# Nanobody design against a DUF4286 family protein

The target was a DUF4286 family protein from Flavobacteriales.

Target sequence: MILYNVTINIDDEVHDEWLSWMKEVHIPDVMNTGYFVENKICKILAESEGGVSYSIQYLCKSMDELENYQKEHAPRLQKEHTDKYAGRFAAFRTLLEVVHKQDK

Starting nanobody, numbered sequentially along the chain: QVQLQESGGGLVQPGGSLRLSCAASGFTSRYHTDYWVRQAPEKGLEWVSTIEGSGGYTYYKDSVKGRFTVSRDNAKNTLYLQMNSLKPEDAAQYYCARFDFGIRTRKYRGQGTQVTVSS

Co-folded model of the target and the binder:
Amino acid sequence: MILYNVTINIDDEVHDEWLSWMKEVHIPDVMNTGYFVENKICKILAESEGGVSYSIQYLCKSMDELENYQKEHAPRLQKEHTDKYAGRFAAFRTLLEVVHKQDK
Amino acid sequence: QVQLQESGGGLVQPGGSLRLSCAASGFTSRYHTDYWVRQAPEKGLEWVSTIEGSGGYTYYKDSVKGRFTVSRDNAKNTLYLQMNSLKPEDAAQYYCARFDFGIRTRKYRGQGTQVTVSS
């Protein structure tokens, strides 16, 4: 399993609108591509010099599935976000492999 | 002490080209995203372009897409903005900026370099 993580800082002025839009529109659009089996969006609790930071996590079955998402959908979905919030956010992407998961 | 320092601004004619540089020094984190913003007189800061440090993802303001290219040389710790087909509306003070996603997030911005476009 591959965890596609996006760490993002969003400006305070657009934070509430952005978070609602992410939950109601953009994350569903990403999930509806069928390439991800799970999403989680987490507020980063560490102190930030302006804005609010989040970890947006999409769980994918394999690197091949993620590469297909990147070719088929990512340009359109990244543009959707950038067209709306350009200049109001900074993002950093990390690809992680799940090496252990344990539920209690 | 950390520093971002821009250079490469100047006077060009419409249709001309400039390459801006941003030297980064004193940074120890590898988790950062770099971007260019600009400010024309009596206007607010306008985002121009972004490059993420991890995967080489680049984004551009629509009005500069196809004309501007952002890049980074990690060995030199230097950010670049290649500006082609310059227009009068591109004239501004250009700043490089860094969002550092280390243990605590930090925002840094340089002092800027002036780009003037006139015949």

All structures and binding outcomes here were predicted by computation, not measured.

## 1. Y31D, F99T, R106L

In the starting binder, Tyr31 in CDR1 lay against target Phe92. In CDR3, Phe99 covered target Asn9 and Ala90, and Arg106 touched target Glu49. With Y31D, F99T and R106L in place, the target was predicted to be engaged far worse than by the starting design. No reliable pose emerged. Losing two aromatic rings may have stripped away important packing, but the mutations could not be separated.

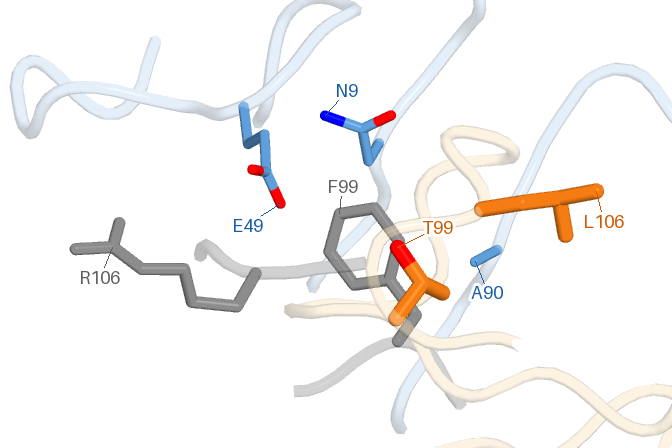
F99T and R106L laid onto the earlier pose, with old side chains gray, new ones orange, and target Asn9, Glu49 and Ala90 blue. Dashes in these pictures mark polar contacts in a single prediction; the text goes by what most predictions agree on, which may be fewer bonds.

## 2. E52I, F99L, R106K

Binder Glu52 in CDR2 touched target Ala91 and held target Arg93 through a salt bridge and a hydrogen bond to its backbone. It was replaced along with binder Phe99 and Arg106. For this mutant, predicted binding deteriorated. Its placement was uncertain, though isoleucine could not have kept the salt bridge, a plausible cost.

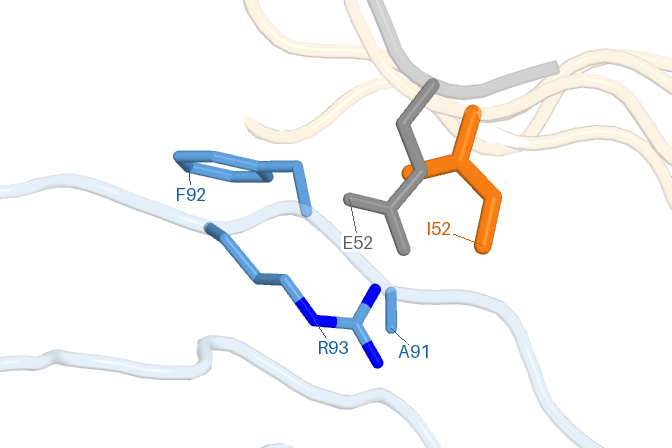
E52I with target Ala91, Phe92 and Arg93.

## 3. R30L, S54T, F101Y

Binder Arg30 and Ser54 only grazed target Phe92, whereas Phe101 in CDR3 nestled among target Thr7, Ala90, Ala91 and Phe92. R30L, S54T and F101Y — predicted call: far worse. The complex could not be modelled reliably. One suspect was the tyrosine hydroxyl, which may fit poorly in this largely nonpolar patch.

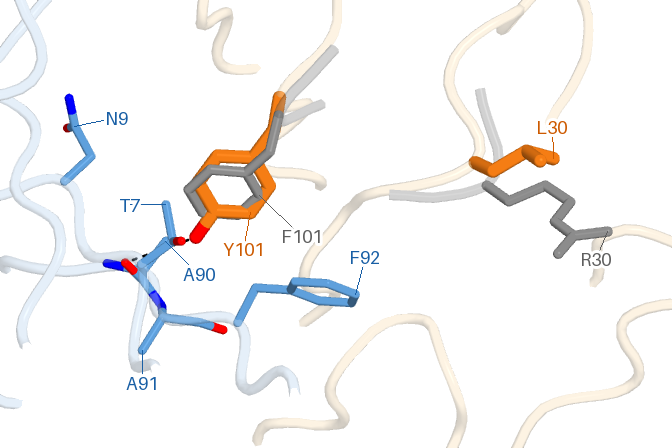
F101Y and R30L with target Thr7, Ala90, Ala91 and Phe92.

## 4. T33S, E52R, R104N

Binder Thr33 hydrogen-bonded to the backbone of target Ala91, while binder Glu52 and Arg104 formed salt bridges with target Arg93 and Glu47, respectively. Carrying these three mutations, the binder was predicted to bind far worse than the starting design. No dependable pose was found. Putting a positive charge beside target Arg93 was a likely contributor.

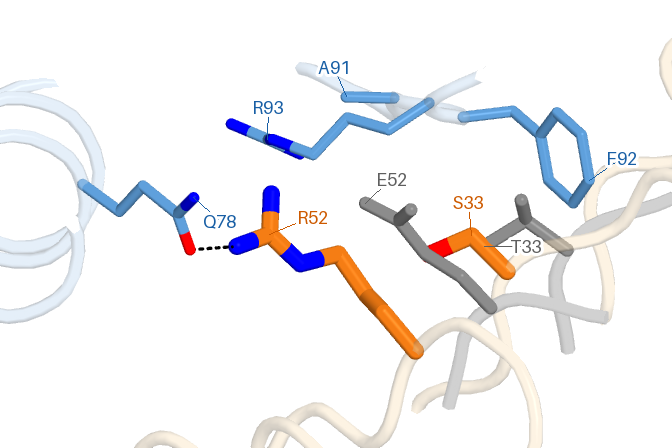
E52R and T33S with target Gln78, Ala91 and Arg93.

## 5. K107R

Binder Lys107 in CDR3 hydrogen-bonded through its backbone to target Glu49. With K107R in place, the target was predicted to be engaged about as well as before. Arginine kept that bond and added hydrogen bonds to target Asn9 and the Glu49 backbone, plus a salt bridge with target Asp11. The contacts did not explain the lack of gain, and the mutation was dropped.

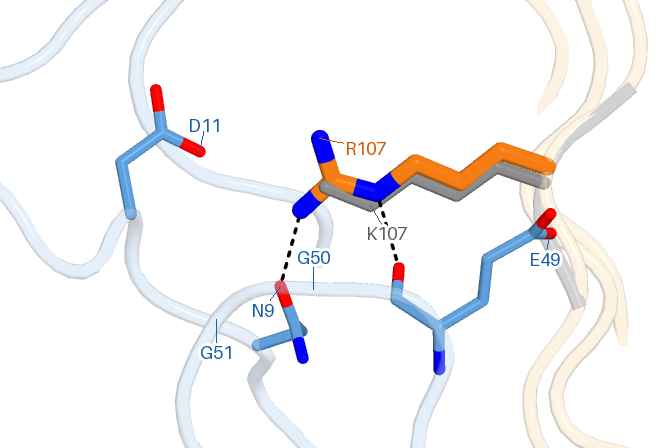
K107R with target Asn9, Asp11 and Glu49.

## 6. R30A, R104L, K107I

These mutations removed the positive charges of binder Arg30, Arg104 and Lys107, which met target Phe92, Glu47 and Glu49, respectively. For this mutant, predicted binding persisted roughly unchanged, so the starting design stayed. Binder Leu104 rested on target Ala46, Ile107 made no lasting contact, and Thr105 moved from target Ser48 to Glu49. A new salt bridge between binder Arg106 and target Asp11 may have offset the one lost.

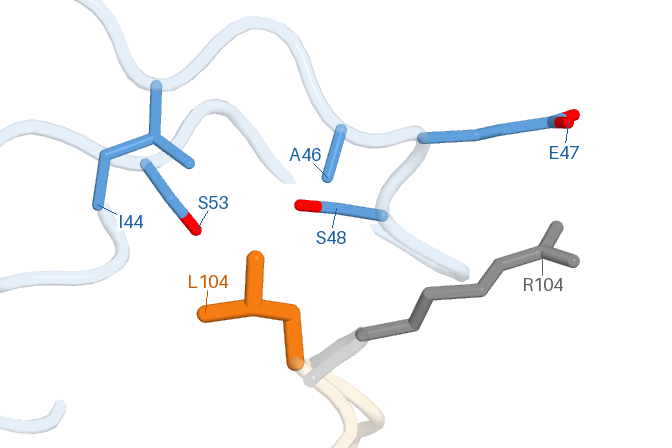
R104L with target Ala46, Glu47 and Ser48, the old binder laid onto the new pose.

## 7. Y57V

Binder Tyr57 in CDR2 hydrogen-bonded to target Gln70 and leaned on target Arg93. Y57V — predicted call: no real difference, and it was not kept. Valine only brushed the target, and binder Glu52 lost its bond to the target Arg93 backbone. New packing of binder Tyr59 against target Gln78 possibly compensated.

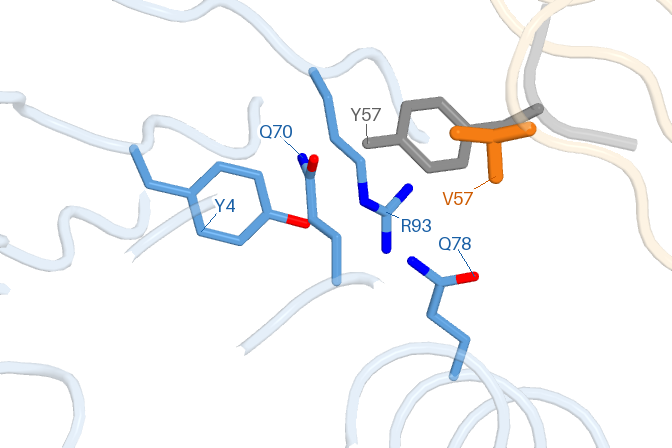
Y57V with target Gln70, Gln78 and Arg93.

## 8. R30V, Y59Q, F101Y

Binder Arg30 skimmed target Phe92, binder Tyr59 hydrogen-bonded to target Arg93, and binder Phe101 sat on the strands around target Ala91. Carrying R30V, Y59Q and F101Y, the binder was predicted to bind worse than the starting design. No trustworthy pose remained. This second setback involving F101Y added to the suspicion about its hydroxyl, although neither mutant isolated it.

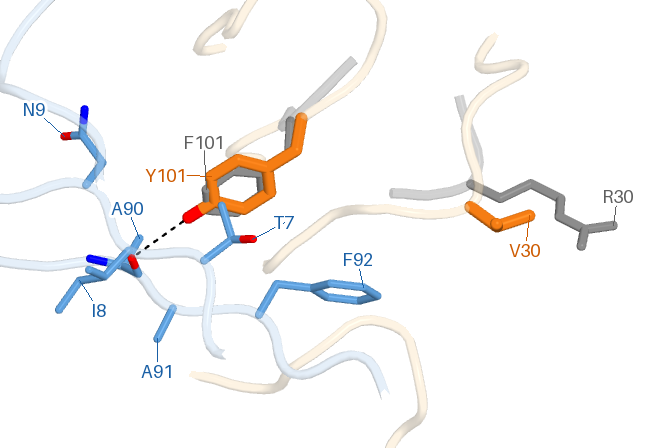
F101Y and R30V with target Thr7, Asn9, Ala91 and Phe92.

## 9. S54G, F99V, T105I

Binder Ser54 grazed target Phe92, binder Phe99 covered target Asn9 and Ala90, and binder Thr105 hydrogen-bonded to target Ser48. With S54G, F99V and T105I in place, the target was predicted to be engaged better, making this the best design so far.

Binder Ile105 lay against target Ser48 and formed backbone-to-backbone hydrogen bonds with target Glu47 and Glu49. Binder Val99 still touched target Ala90 but left target Asn9, which now met binder Phe101 and hydrogen-bonded to binder Lys107. A better-seated CDR3 probably outweighed the loss of the bond from binder Glu52 to the target Arg93 backbone.

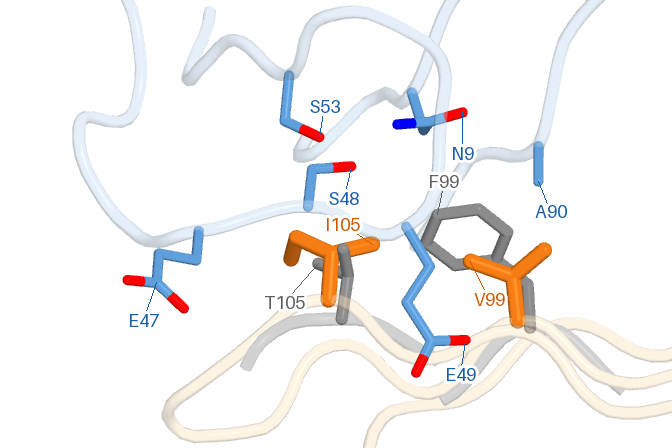
T105I and F99V with target Asn9, Glu47, Ser48, Glu49 and Ala90.

## 10. R30K

Binder Arg30 made only glancing contact with target Phe92. For the R30K mutant, predicted binding stayed about level, and arginine was retained. Lysine was just as peripheral and had the same charge, which likely explained the tie.

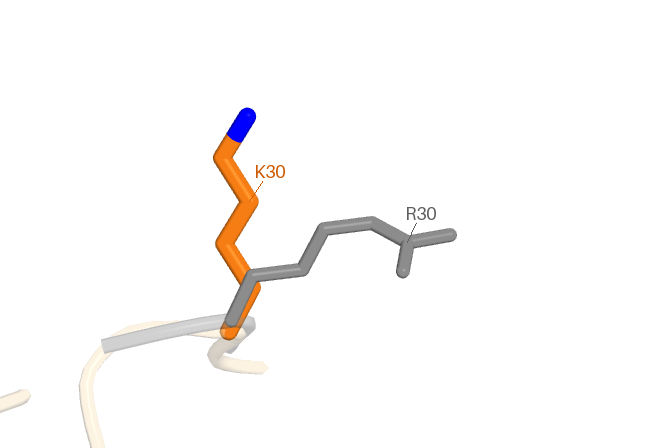
R30K, with no target residue near enough to draw.

## 11. R30S, Y31R, H32F

In CDR1, Tyr31 lay against target Phe92, which the flanking Arg30 and His32 scarcely reached. R30S, Y31R and H32F — predicted call: better, and all three were carried forward. Binder Arg31 kept the packing and added a hydrogen bond to target Thr94, while its neighbors stayed marginal. Binder Thr33 and Phe101 lost packing against target Ala90 and Asn9, respectively. The new bond may have helped, but no single mutation could be credited.

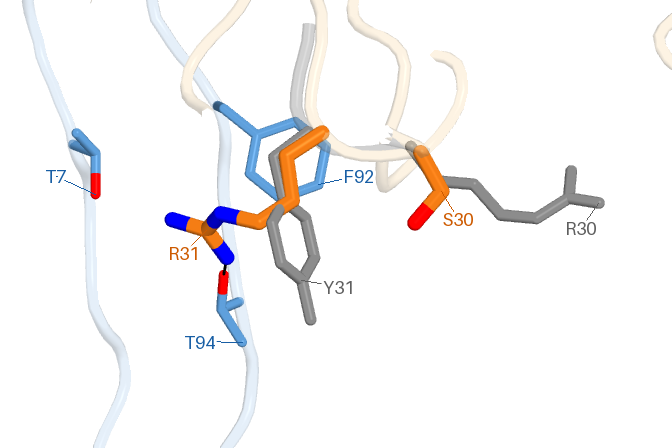
Y31R and R30S with target Thr7, Phe92 and Thr94.

## 12. K107L

Binder Lys107 now hydrogen-bonded to target Asn9 through its side chain and to target Glu49 through its backbone. Carrying K107L, the binder was predicted to bind worse than the best design so far. Leucine kept only the backbone bond, so losing the link to Asn9 was the likely cause. This fit the tolerance of isoleucine in mutant 6, whose parent had no such link to lose.

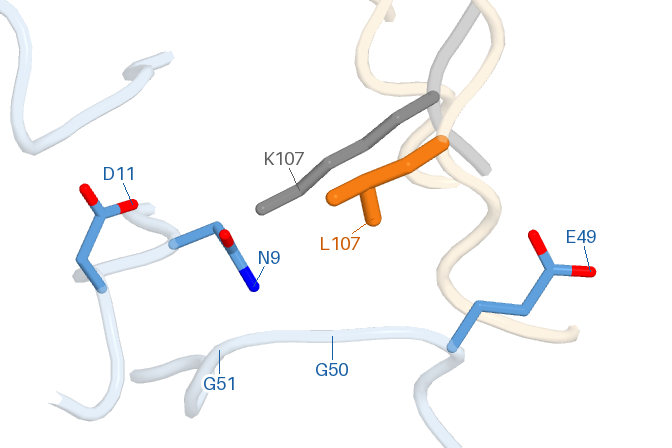
K107L with target Asn9, Asp11 and Glu49.

## 13. F32Y, E52P, R104W

Binder Phe32 hardly touched target Phe92, while binder Glu52 and Arg104 still paired with target Arg93 and Glu47. With F32Y, E52P and R104W in place, the target was predicted to be engaged far worse than by the best design so far. Binder Pro52 made no stable contact, Trp104 merely rested on target Glu47, and Tyr57 came off target Arg93. Since mutant 6 had tolerated losing binder Arg104, the lost salt bridge at position 52 seemed the likelier problem.

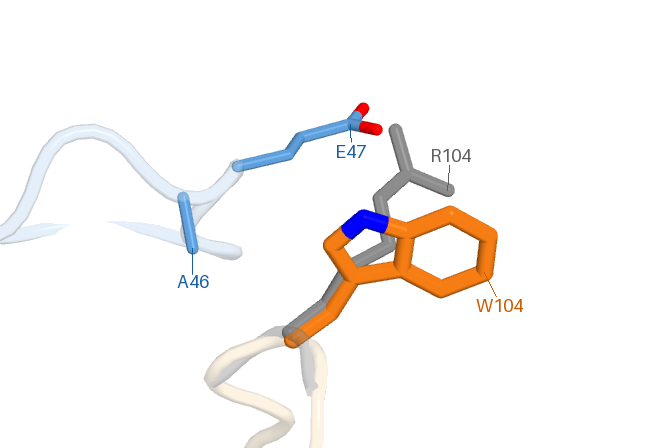
R104W with target Ala46 and Glu47.

## 14. V99F

This mutation restored the original ring at binder position 99, where valine touched target Ala90. For the V99F mutant, predicted binding deteriorated. Phenylalanine covered target Asn9 again, and binder Lys107 lost its hydrogen bond there. The reversal showed that valine mattered in this background, probably by leaving lysine room to reach its partner.

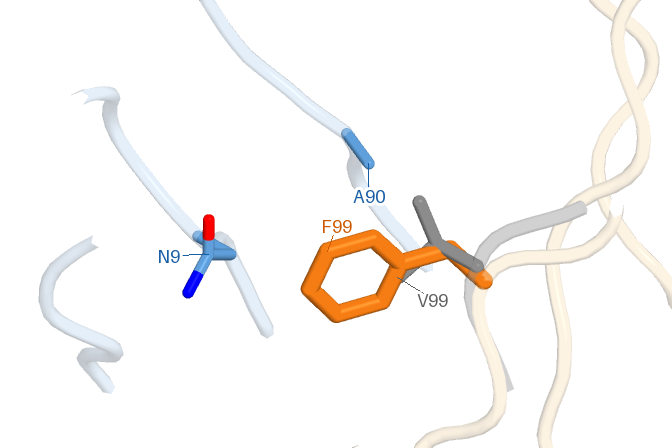
V99F with target Asn9 and Ala90.

## 15. G53F, G54I, Y57E

In CDR2, Gly53 and Gly54 lightly touched target Phe92, and Tyr57 lay across target Gln78 and Arg93. G53F, G54I and Y57E — predicted call: worse. Both new hydrophobic side chains pressed against target Phe92, but binder Glu57 only grazed target Gln78, and binder Glu52 came away from target Ala91. The lost packing, or the loss of glycine's flexibility, may have outweighed the gains.

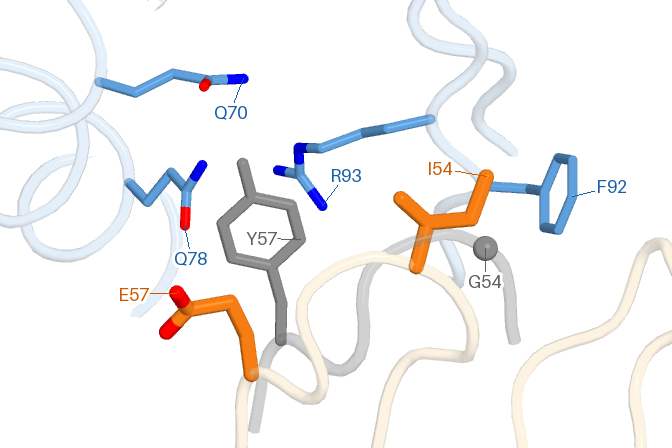
Y57E and G54I with target Gln78, Phe92 and Arg93.

## 16. R31I, R104I, K107R

Binder Arg31, Arg104 and Lys107 made polar contacts with target Thr94, Glu47 and Asn9, respectively. Carrying these mutations, the binder was predicted to bind like the best design so far, which was kept. Binder Ile31 still touched target Phe92, and binder Ile104 rested on target Glu47 and Glu49. Binder Arg107 held target Asn9 and added a salt bridge with target Asp11, but binder Phe101 lost much of its packing. Gains and losses apparently cancelled.

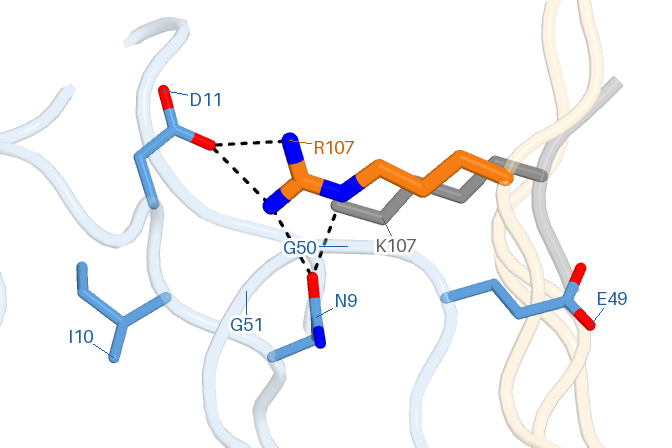
K107R with target Asn9, Asp11 and Gly50.

## 17. G55L

Binder Gly55 in CDR2 had no lasting contact with the target. With G55L in place, the target was predicted to be engaged better than by the best design so far, and the mutation was kept. Leucine settled against target Arg93 and Leu95, and its backbone hydrogen-bonded to that of Arg93. Binder Phe101 also regained contact with target Asn9. The gain probably came from covering unused nonpolar surface and tying the loop to the target strand.

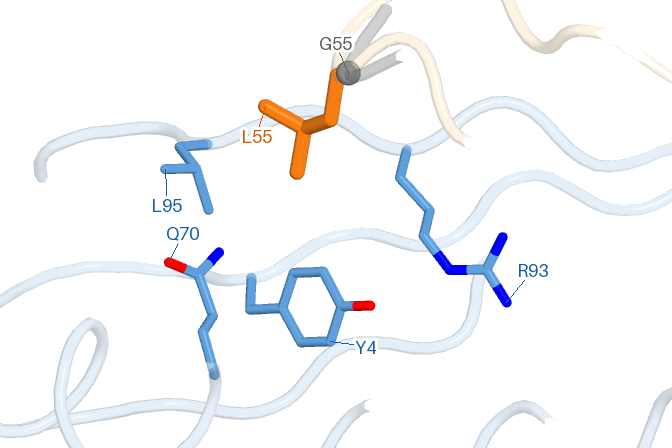
G55L with target Tyr4, Gln70, Arg93 and Leu95.

## 18. I103S, R104T, K107R

Binder Ile103 brushed target Ala46, binder Arg104 paired with target Glu47, and binder Lys107 hydrogen-bonded to target Asn9, Glu49 and Gly50. For this mutant, predicted binding persisted about unchanged, and it was not adopted. Binder Ser103 stayed peripheral, and Thr104 rested on target Glu47. Binder Arg107 kept the bond to target Asn9 and swapped the others for a salt bridge with target Asp11, seemingly an even trade.

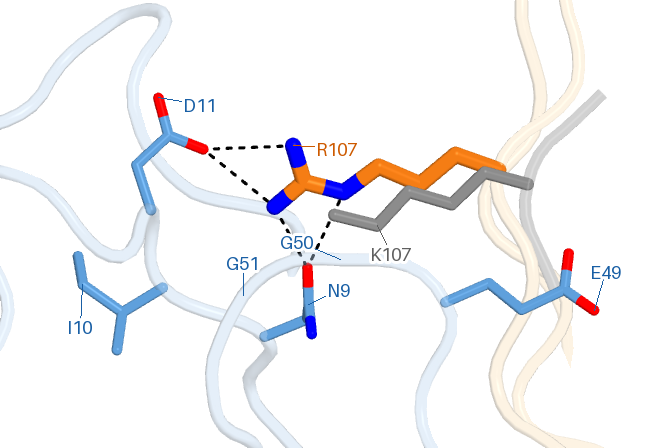
K107R with target Asn9, Asp11, Glu49 and Gly50.

## Final design

The best design overall was mutant 17, which carried R30S, Y31R, H32F, S54G, G55L, F99V and T105I. It was predicted to bind far better than the starting design, and its interface was modelled with confidence.

Final sequence: QVQLQESGGGLVQPGGSLRLSCAASGFTSSRFTDYWVRQAPEKGLEWVSTIEGGLGYTYYKDSVKGRFTVSRDNAKNTLYLQMNSLKPEDAAQYYCARVDFGIRIRKYRGQGTQVTVSS

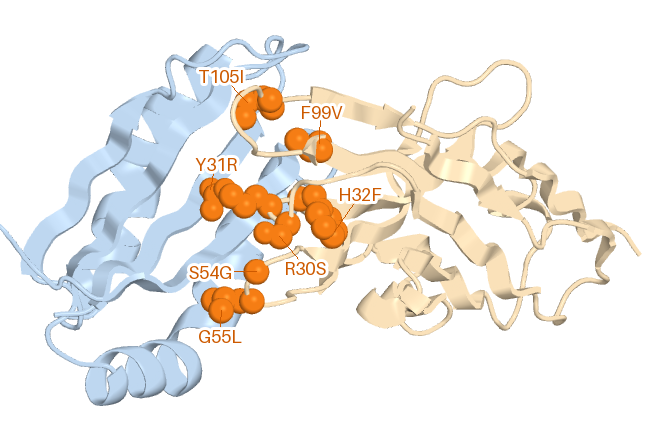
The final complex, with the target pale blue, the binder pale orange and side chains that differ from the start as orange spheres.

## What this target wants from a binder

The predictions favored a binder that covered the target strand from Ala90 to Leu95. Binder Phe101 supplied a nonpolar ring, Thr33 a hydrogen bond to the target backbone, Glu52 an acidic partner for target Arg93, and Leu55 a hydrophobic side chain reaching target Leu95. At binder position 31, tyrosine, arginine and isoleucine all rested on target Phe92.

Near target Asn9, they favored a compact valine at binder position 99 and a long hydrogen-bond donor, lysine or arginine, at 107. Binder Ile105 held the acidic target loop from Glu47 to Glu49 through backbone bonds. Binder positions 30 and 104 tolerated varied side chains.

The predictions argued against phenylalanine at binder position 99 and leucine at 107. Every mutant that replaced binder Glu52, introduced Tyr101 or put bulky residues at both 53 and 54 also fared worse, so these look best avoided, although each was tried only alongside other mutations.